Biochemist: The target is an archaeal AtuA-like ferredoxin-fold domain-containing protein: MDNISIKLSELVHGRSGDKGDKINIALICHKRQWLPLLESVITPELLAKWFKGWSEGPFEVFPVCGVGAVNCLIHNVLQGGGTVSKRIDAQGKAVGQVLLGVEIAIDSKLAKRVGFDPSLL

The starting nanobody, numbered sequentially along its chain, is: QVQLQESGGGLVQPGGSLRLSCAASGRTFGIFRMGWFRQAPGKGREFVASIFNVDGSTDYTDSVKGRFTISRDNAKNTMYLQMNNLKPEDTATYYCARKEGINGRLGESDFDHWGQGTQVTVSS

Co-folded model of the target and the binder:
């Protein structure tokens, strides 16, 4: 399986917020037809890695096909643990901005199938 | 599995410079911080510097600010610590470390992967 590296912001724009002990993240594809590619990348297992030390889960991913988005829900987020980096830990609002800068591996065959061409970026 | 290998340690006179390298193998994607810790004889490991892979932001312990610079070459999956104006109190075994995830805590227990260490000795 041939993987290529892209920045997440090439696929989506994102918003995030918190409510109680949960963080919600909406990742909205720039083009709705790219949703299968986004779904192949954004999994509960990936979220567990991203939120290690901040949440032990559960982690839920909900596709929203009509919008071309996934909604992510991060449960049981540790409050007040961010004395070293209060911006990310305090409110969860910065998470969406941080995630847009992350490099992810995508399947090049699936990318072609949905019309995502990273060489045009 | 991430494996970390330090290099570049040695003996240097006070006021001298060294550049440490940490080559990482395995995972190159994700959200993580790379960092340097050091341990002097009879002491615990203390945080020196870190770099966040997502935005390149850095943190330094106060005693090295202005003298040490952490950087990362993403293409080579290698982290560097440029150490200038070295002092005898910088003598220690330096360890490369990596922590996964978004959490910004920089304690020794927050880091998941460790190298074997490289010795830096500052002596006249």
């Amino acid at each position: 399986m041939d993987n290529i590296s892209i920045k997440l912001s090439e696929l989506v724009h994102g918003r995030s917020g918190d409510k109680g002990d949960k963080i919600n993240i909406a990742l909205i594809c720039h083009k709705r037809q790219w949703l299968p590619l986004l779904e192949s990348v954004i999994t509960p297992e990936l979220l567990a890695k991203w939120f290690k030390g901040w949440s032990e889960g559960p982690f839920e991913v909900f596709p929203v096909c009509g919008v071309g988005a996934v909604n992510c829900l991060i449960h049981n987020v540790l409050q007040g643990g961010g004395t070293v980096s209060k911006r990310i830990d305090a409110q969860g609002k910065a998470v969406g901005q941080v995630l847009l800068g992350v490099e992810i591996a995508i399947d090049s065959k699936l990318a072609k199938r949905v019309g995502f061409d990273p060489s045009l970026l | 599995q991430v494996q970390l290998q330090e290099s570049g340690g040695g003996l240097v006179q006070p006021g001298g410079s060294l550049r440490l390298s940490c080559a990482a193998s395995g995972r190159t994607f994700g959200i993580f911080r790379m960092g340097w810790f050091r341990q002097a004889p009879g002491k615990g490991r203390e945080f020196v510097a870190s770099i966040f892979n997502v935005d390149g932001s850095t943190d330094y312990t106060d005693s090295v600010k202005g003298r040490f610079t952490i950087s990362r070459d993403n293409a080579k999956n290698t982290m560097y610590l440029q150490m200038n104006n070295l002092k005898p109190e910088d003598t220690a075994t330096y360890y490369c470390a990596r922590k996964e995830g978004i959490n910004g805590r920089l304690g020794e227990s927050d880091f998941d992967h460790w190298g074997q260490g490289t010795q830096v000795t500052v002596s006249s």

Structural biologist: The structures and binding effects all come from a model, so experiments might tell a different story.

Biochemist: What does L106W/D112Q do to the nanobody's CDR3?

Structural biologist: L106 has no steady contact, while D112 forms a salt bridge with target K52. The mutant is predicted to bind far worse, with no reliable pose. Glutamine lacks the charge for that bridge, though the bulky tryptophan could also be responsible.

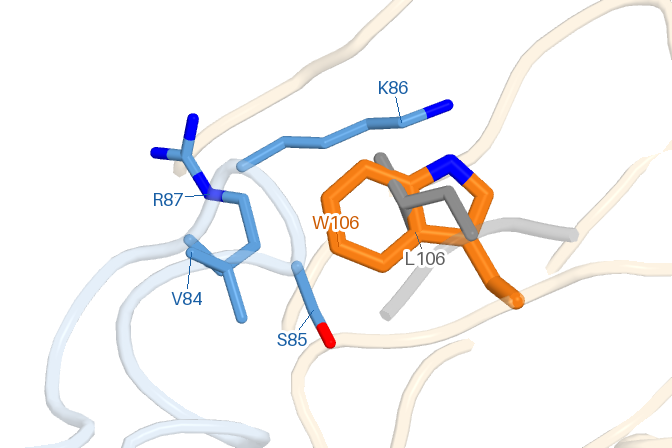
L106W near target V84, K86 and R87, with the old side chain gray, the new one orange and target residues blue. Each close-up shows one of several predicted models, with close polar atoms joined by dashes; the text goes by what most predictions agree on, which may be fewer bonds.

Biochemist: How about F29W/F52Y, in CDR1 and CDR2?

Structural biologist: F29 rests on target A105, and F52 on target V98. Together the replacements are predicted to diminish binding sharply. The model cannot place this binder confidently; perhaps the larger, more polar rings fit poorly against those nonpolar residues.

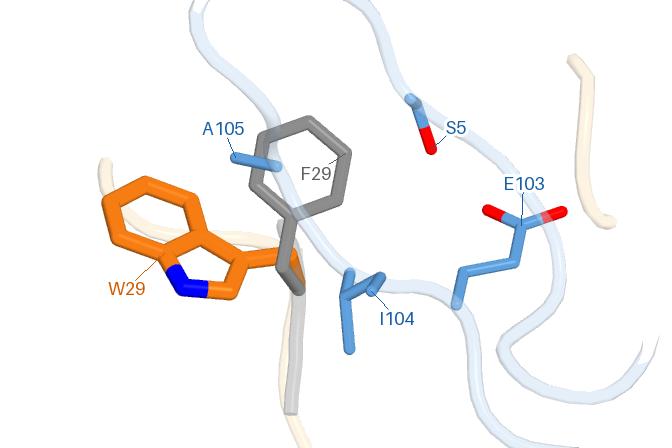
F29W beside target E103, I104 and A105.

Biochemist: And I102Q alone, in CDR3?

Structural biologist: I102 packs against the target's F51, W54 and I88, and shares a backbone hydrogen bond with its W50. Predicted binding is much worse, and no convincing pose emerges. Burying a polar amide in that hydrophobic pocket is probably costly.

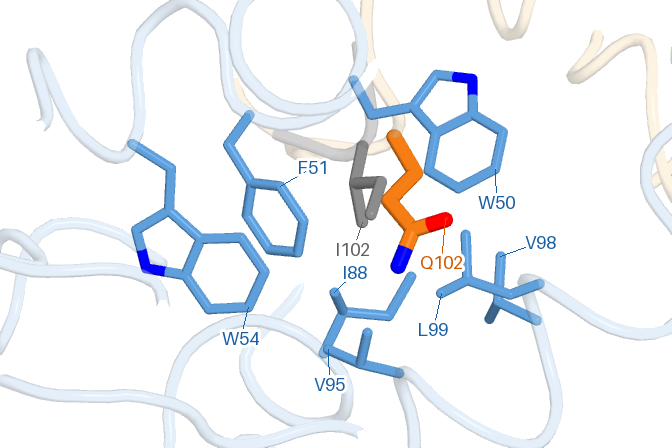
I102Q overlaid on the earlier pose, among target W50, F51, W54 and I88.

Biochemist: What about V54H/I102W?

Structural biologist: V54 in CDR2 lies against target V98 and G101, and I102 occupies that same pocket. This pair is also predicted to diminish binding greatly, leaving the placement uncertain. Tryptophan may be too large, or histidine too polar for its spot.

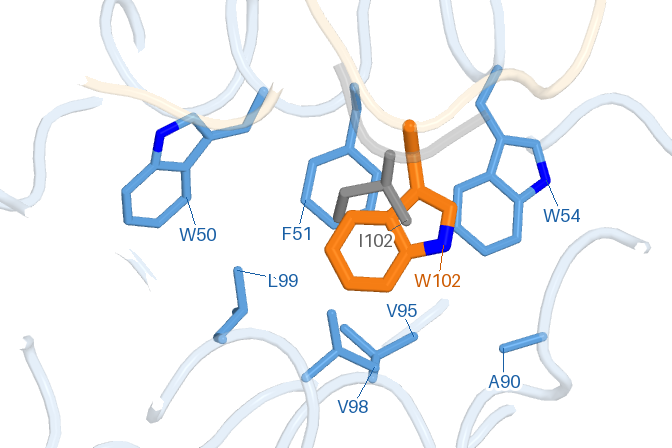
I102W with target W50, F51, W54 and L99.

Biochemist: What happens with E100L/G104F/R105K in CDR3?

Structural biologist: E100 grazes target K49 and K52, and G104 grazes target V84 and S85. R105 hydrogen-bonds to the target backbone at G53 and G81, also packing on the latter. The mutant is predicted to bind far worse and has no dependable pose. Lost charge, added bulk or lysine's more limited hydrogen bonding could each contribute.

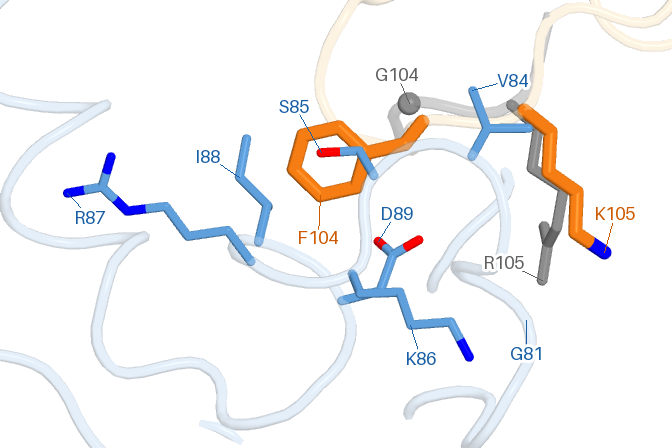
G104F/R105K overlaid on the earlier pose, near target G81, V84 and S85.

Biochemist: How does F29V/I31L/S57R fare?

Structural biologist: In CDR1, F29 touches target A105, and I31 touches target W50 and V102. S57 in CDR2 has no lasting partner. The combination is predicted to boost binding and becomes the template, our base for further replacements. V29 now packs against target E103, L31 keeps both contacts, and R57 makes no steady one. CDR1 may fit more comfortably, but no single replacement can take the credit.

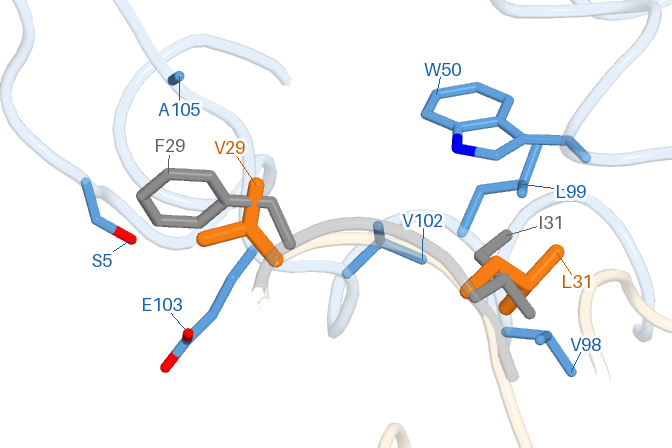
I31L/F29V with target W50, V102, E103 and A105.

Biochemist: On that template, what does T28N/N53T do?

Structural biologist: Neither T28 in CDR1 nor N53 in CDR2 steadily touches the target. Predicted binding is essentially unchanged, so the template stays. N28 only brushes target E103, and T53 finds no partner.

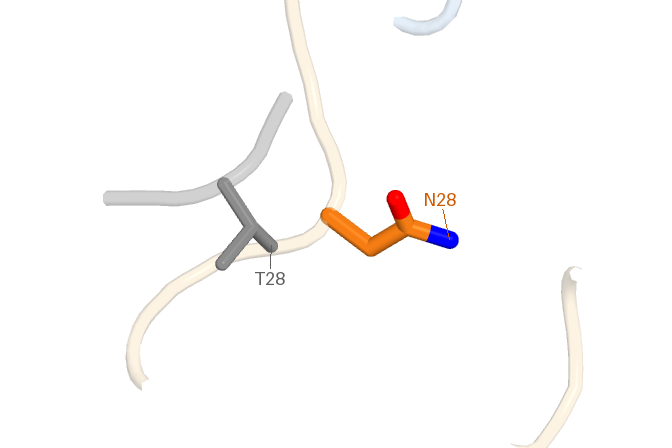
T28N, with no target residue near enough to draw.

Biochemist: And N53T/G104N?

Structural biologist: Neither N53 nor G104 has a steady contact in the template. This mutant is predicted to bind better, and both replacements carry forward. The new residues have no steady partners either, so contacts don't explain the gain.

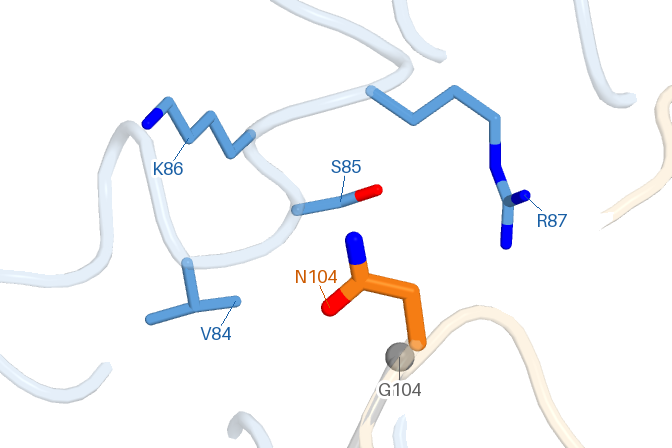
G104N near target V84, S85, K86 and R87.

Biochemist: What about R33Q/F52E/R57I, across CDR1 and CDR2?

Structural biologist: R33 has no regular contact, and F52 rests on target V98. R57 now packs against and hydrogen-bonds to target Q91, close to the like-charged target K93. These replacements are predicted to diminish binding severely, with no trustworthy pose. Isoleucine cannot keep that hydrogen bond, and glutamate may be unwelcome beside a valine. We keep the template.

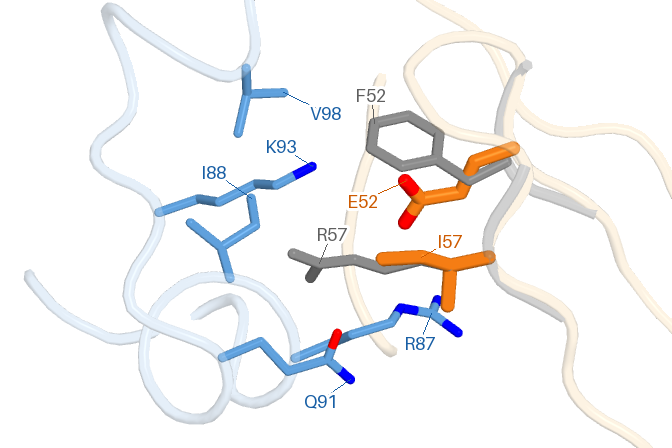
R57I/F52E overlaid on the earlier pose, near target Q91, K93 and V98.

Biochemist: What comes of T28N/G30S in CDR1?

Structural biologist: T28 lacks a steady partner, while G30 makes a backbone hydrogen bond with target E103. The pair is predicted to boost binding, giving a new template. S30 hydrogen-bonds to target W50, N28 skims target A105, and the pose shifts. The binder's V29 and L31 give up their packing for backbone hydrogen bonds with target A105 and E103 respectively, and its R27 gains contact with target N3. Pairing along that target strand plausibly helps.

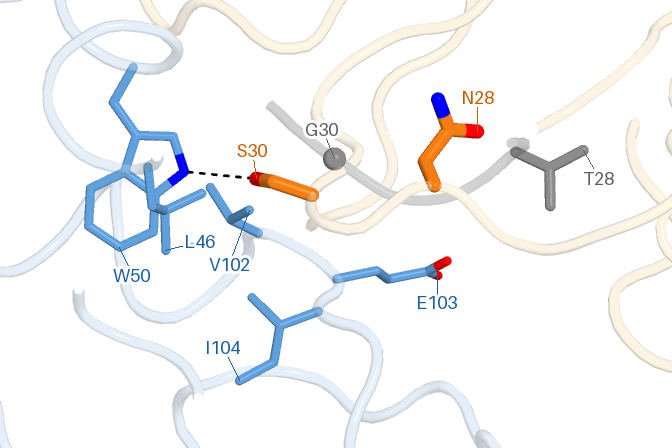
G30S/T28N with target L46, W50 and E103.

Biochemist: Then S30E/R105K?

Structural biologist: S30 has its hydrogen bond to target W50, whereas R105 only brushes target K52 and G53. The mutant is predicted to bind much worse, and its position is unresolved. Glutamate may be too long and charged for serine's niche, though R105K has now appeared in two large predicted losses.

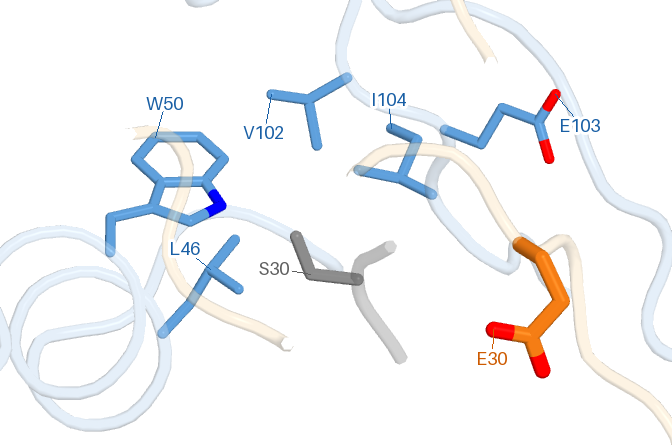
S30E overlaid on the earlier pose, beside target L46, W50 and V102.

Biochemist: How does CDR1 respond to V29D/F32Y?

Structural biologist: V29 bonds through its backbone to target A105, and F32 packs against target V98 and V102. Predicted binding falls steeply. D29 gains a salt bridge with target K49, but the pose moves and Y32 has no steady contact. Binder residues 29 and 31 lose their backbone bonds, and S30 switches from target W50 to target E103. The bridge apparently cannot make up for the disruption.

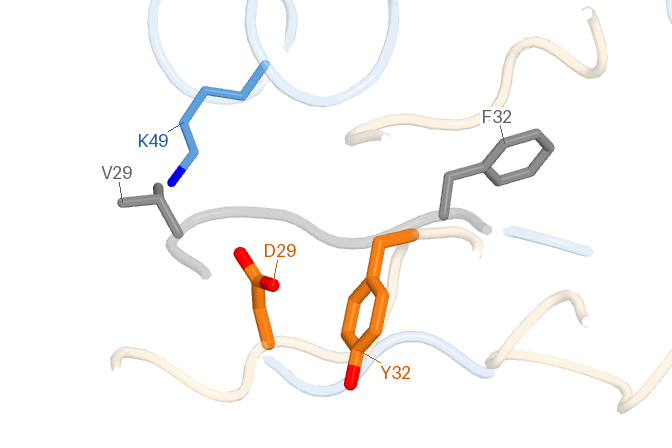
V29D/F32Y and target K49, with the old binder overlaid on the new pose.

Biochemist: What about R27L/I102Q?

Structural biologist: R27 in CDR1 leans on target N3 and A105. I102 keeps its backbone bond to target W50 and packs against target F51, W54 and L99. The mutant is predicted to bind far worse, without a credible pose. I102Q alone did likewise earlier, so it could account for this whatever R27L does.

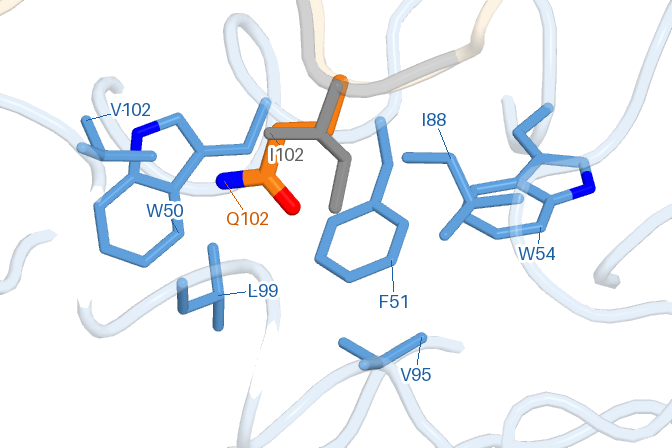
I102Q overlaid on the earlier pose, among target W50, F51, W54 and L99.

Biochemist: And F52N by itself, in CDR2?

Structural biologist: In this template, F52 no longer touches the target steadily. The replacement is predicted to boost binding, and it joins the template. N52 makes no steady contact either, so the reason is unclear. With the ring no longer packed against the target, a small polar residue may suit the site.

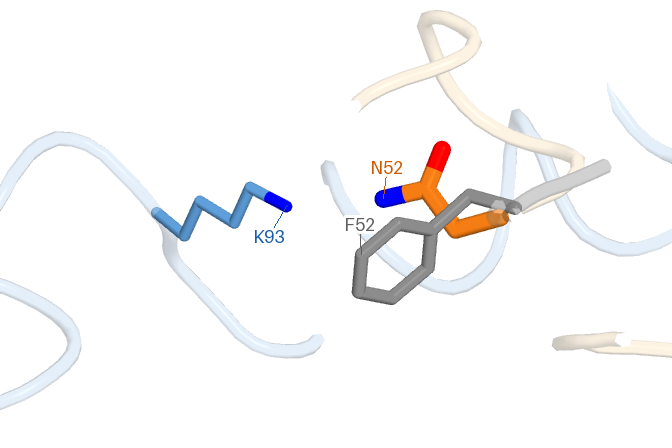
F52N near target K93.

Biochemist: What does V29L/F32M do?

Structural biologist: V29 still bonds to the backbone of target A105, and F32 covers target V98 and V102. The pair is predicted to diminish binding greatly. L29 keeps the bond and adds packing on target E45, L46 and K49, while S30 gains packing on target W50. However, M32 hardly reaches target V102, and the binder's T53 loses its hold on target G101 and E103. Losing the phenylalanine's packing may outweigh the gains, although neither replacement is isolated.

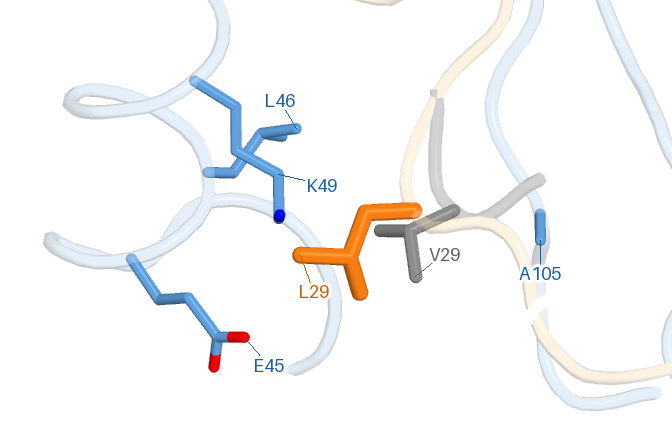
V29L with target E45, L46, K49 and A105.

Biochemist: And G101N/I102R in CDR3?

Structural biologist: The binder's G101 lightly touches target K49 and W50. I102 has its backbone bond to target W50 and packs against that residue, F51, W54 and L99. This mutant is predicted to bind far worse, and the model settles on no clear pose. Burying a charge in the pocket is the likely problem, though losing glycine's flexibility could matter too.

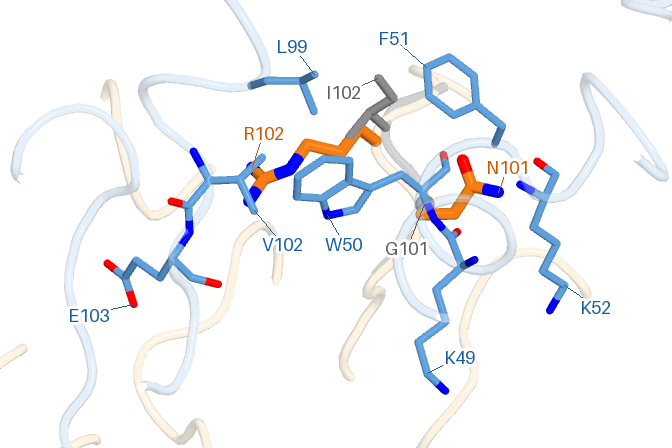
I102R/G101N overlaid on the earlier pose, near target K49, W50, F51 and L99.

Biochemist: Which design comes out best overall?

Structural biologist: The template carrying T28N/F29V/G30S/I31L/F52N/N53T/S57R/G104N. It is predicted to bind far better than the start, with a confidently modelled interface: QVQLQESGGGLVQPGGSLRLSCAASGRNVSLFRMGWFRQAPGKGREFVASINTVDGRTDYTDSVKGRFTISRDNAKNTMYLQMNNLKPEDTATYYCARKEGINNRLGESDFDHWGQGTQVTVSS

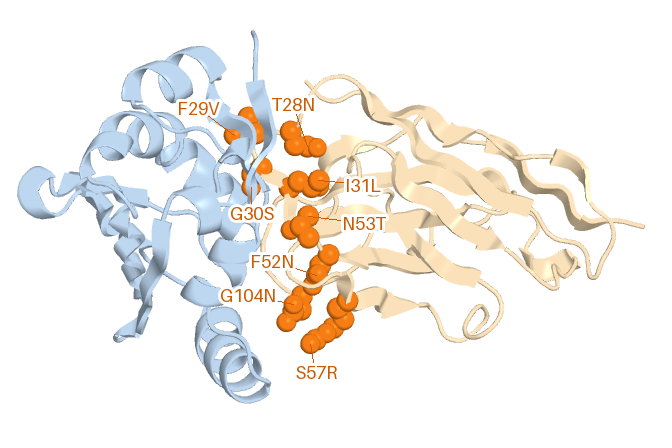
The whole final complex, with the target pale blue, the binder pale orange and side chains differing from the start as orange spheres.

Biochemist: So what does this target want from a binder?

Structural biologist: The predictions favor a medium-sized hydrophobic residue, here I102, against target W50, F51, W54 and L99, and phenylalanine at binder position 32 against target V98 and V102. They favor a CDR1 whose V29 and L31 pair with the target backbone at A105 and E103, with a small hydrogen-bonding S30 beside target W50.

Around that core, the binder's acidic E100 and D112 meet target K49 and K52, and its framework R72 meets target E103. Its T53 and V54 engage target K7 and G101, while N103 and R105 hydrogen-bond to the target backbone at K52 and G53.

The clearest thing to avoid is a polar side chain at binder position 102. Arginine or tryptophan there, changes to F32, glutamate at 30 and lysine at 105 also look unfavorable, though each appears only alongside other replacements. The predictions favor preserving the hydrophobic packing and backbone pairing over adding contacts that disturb them.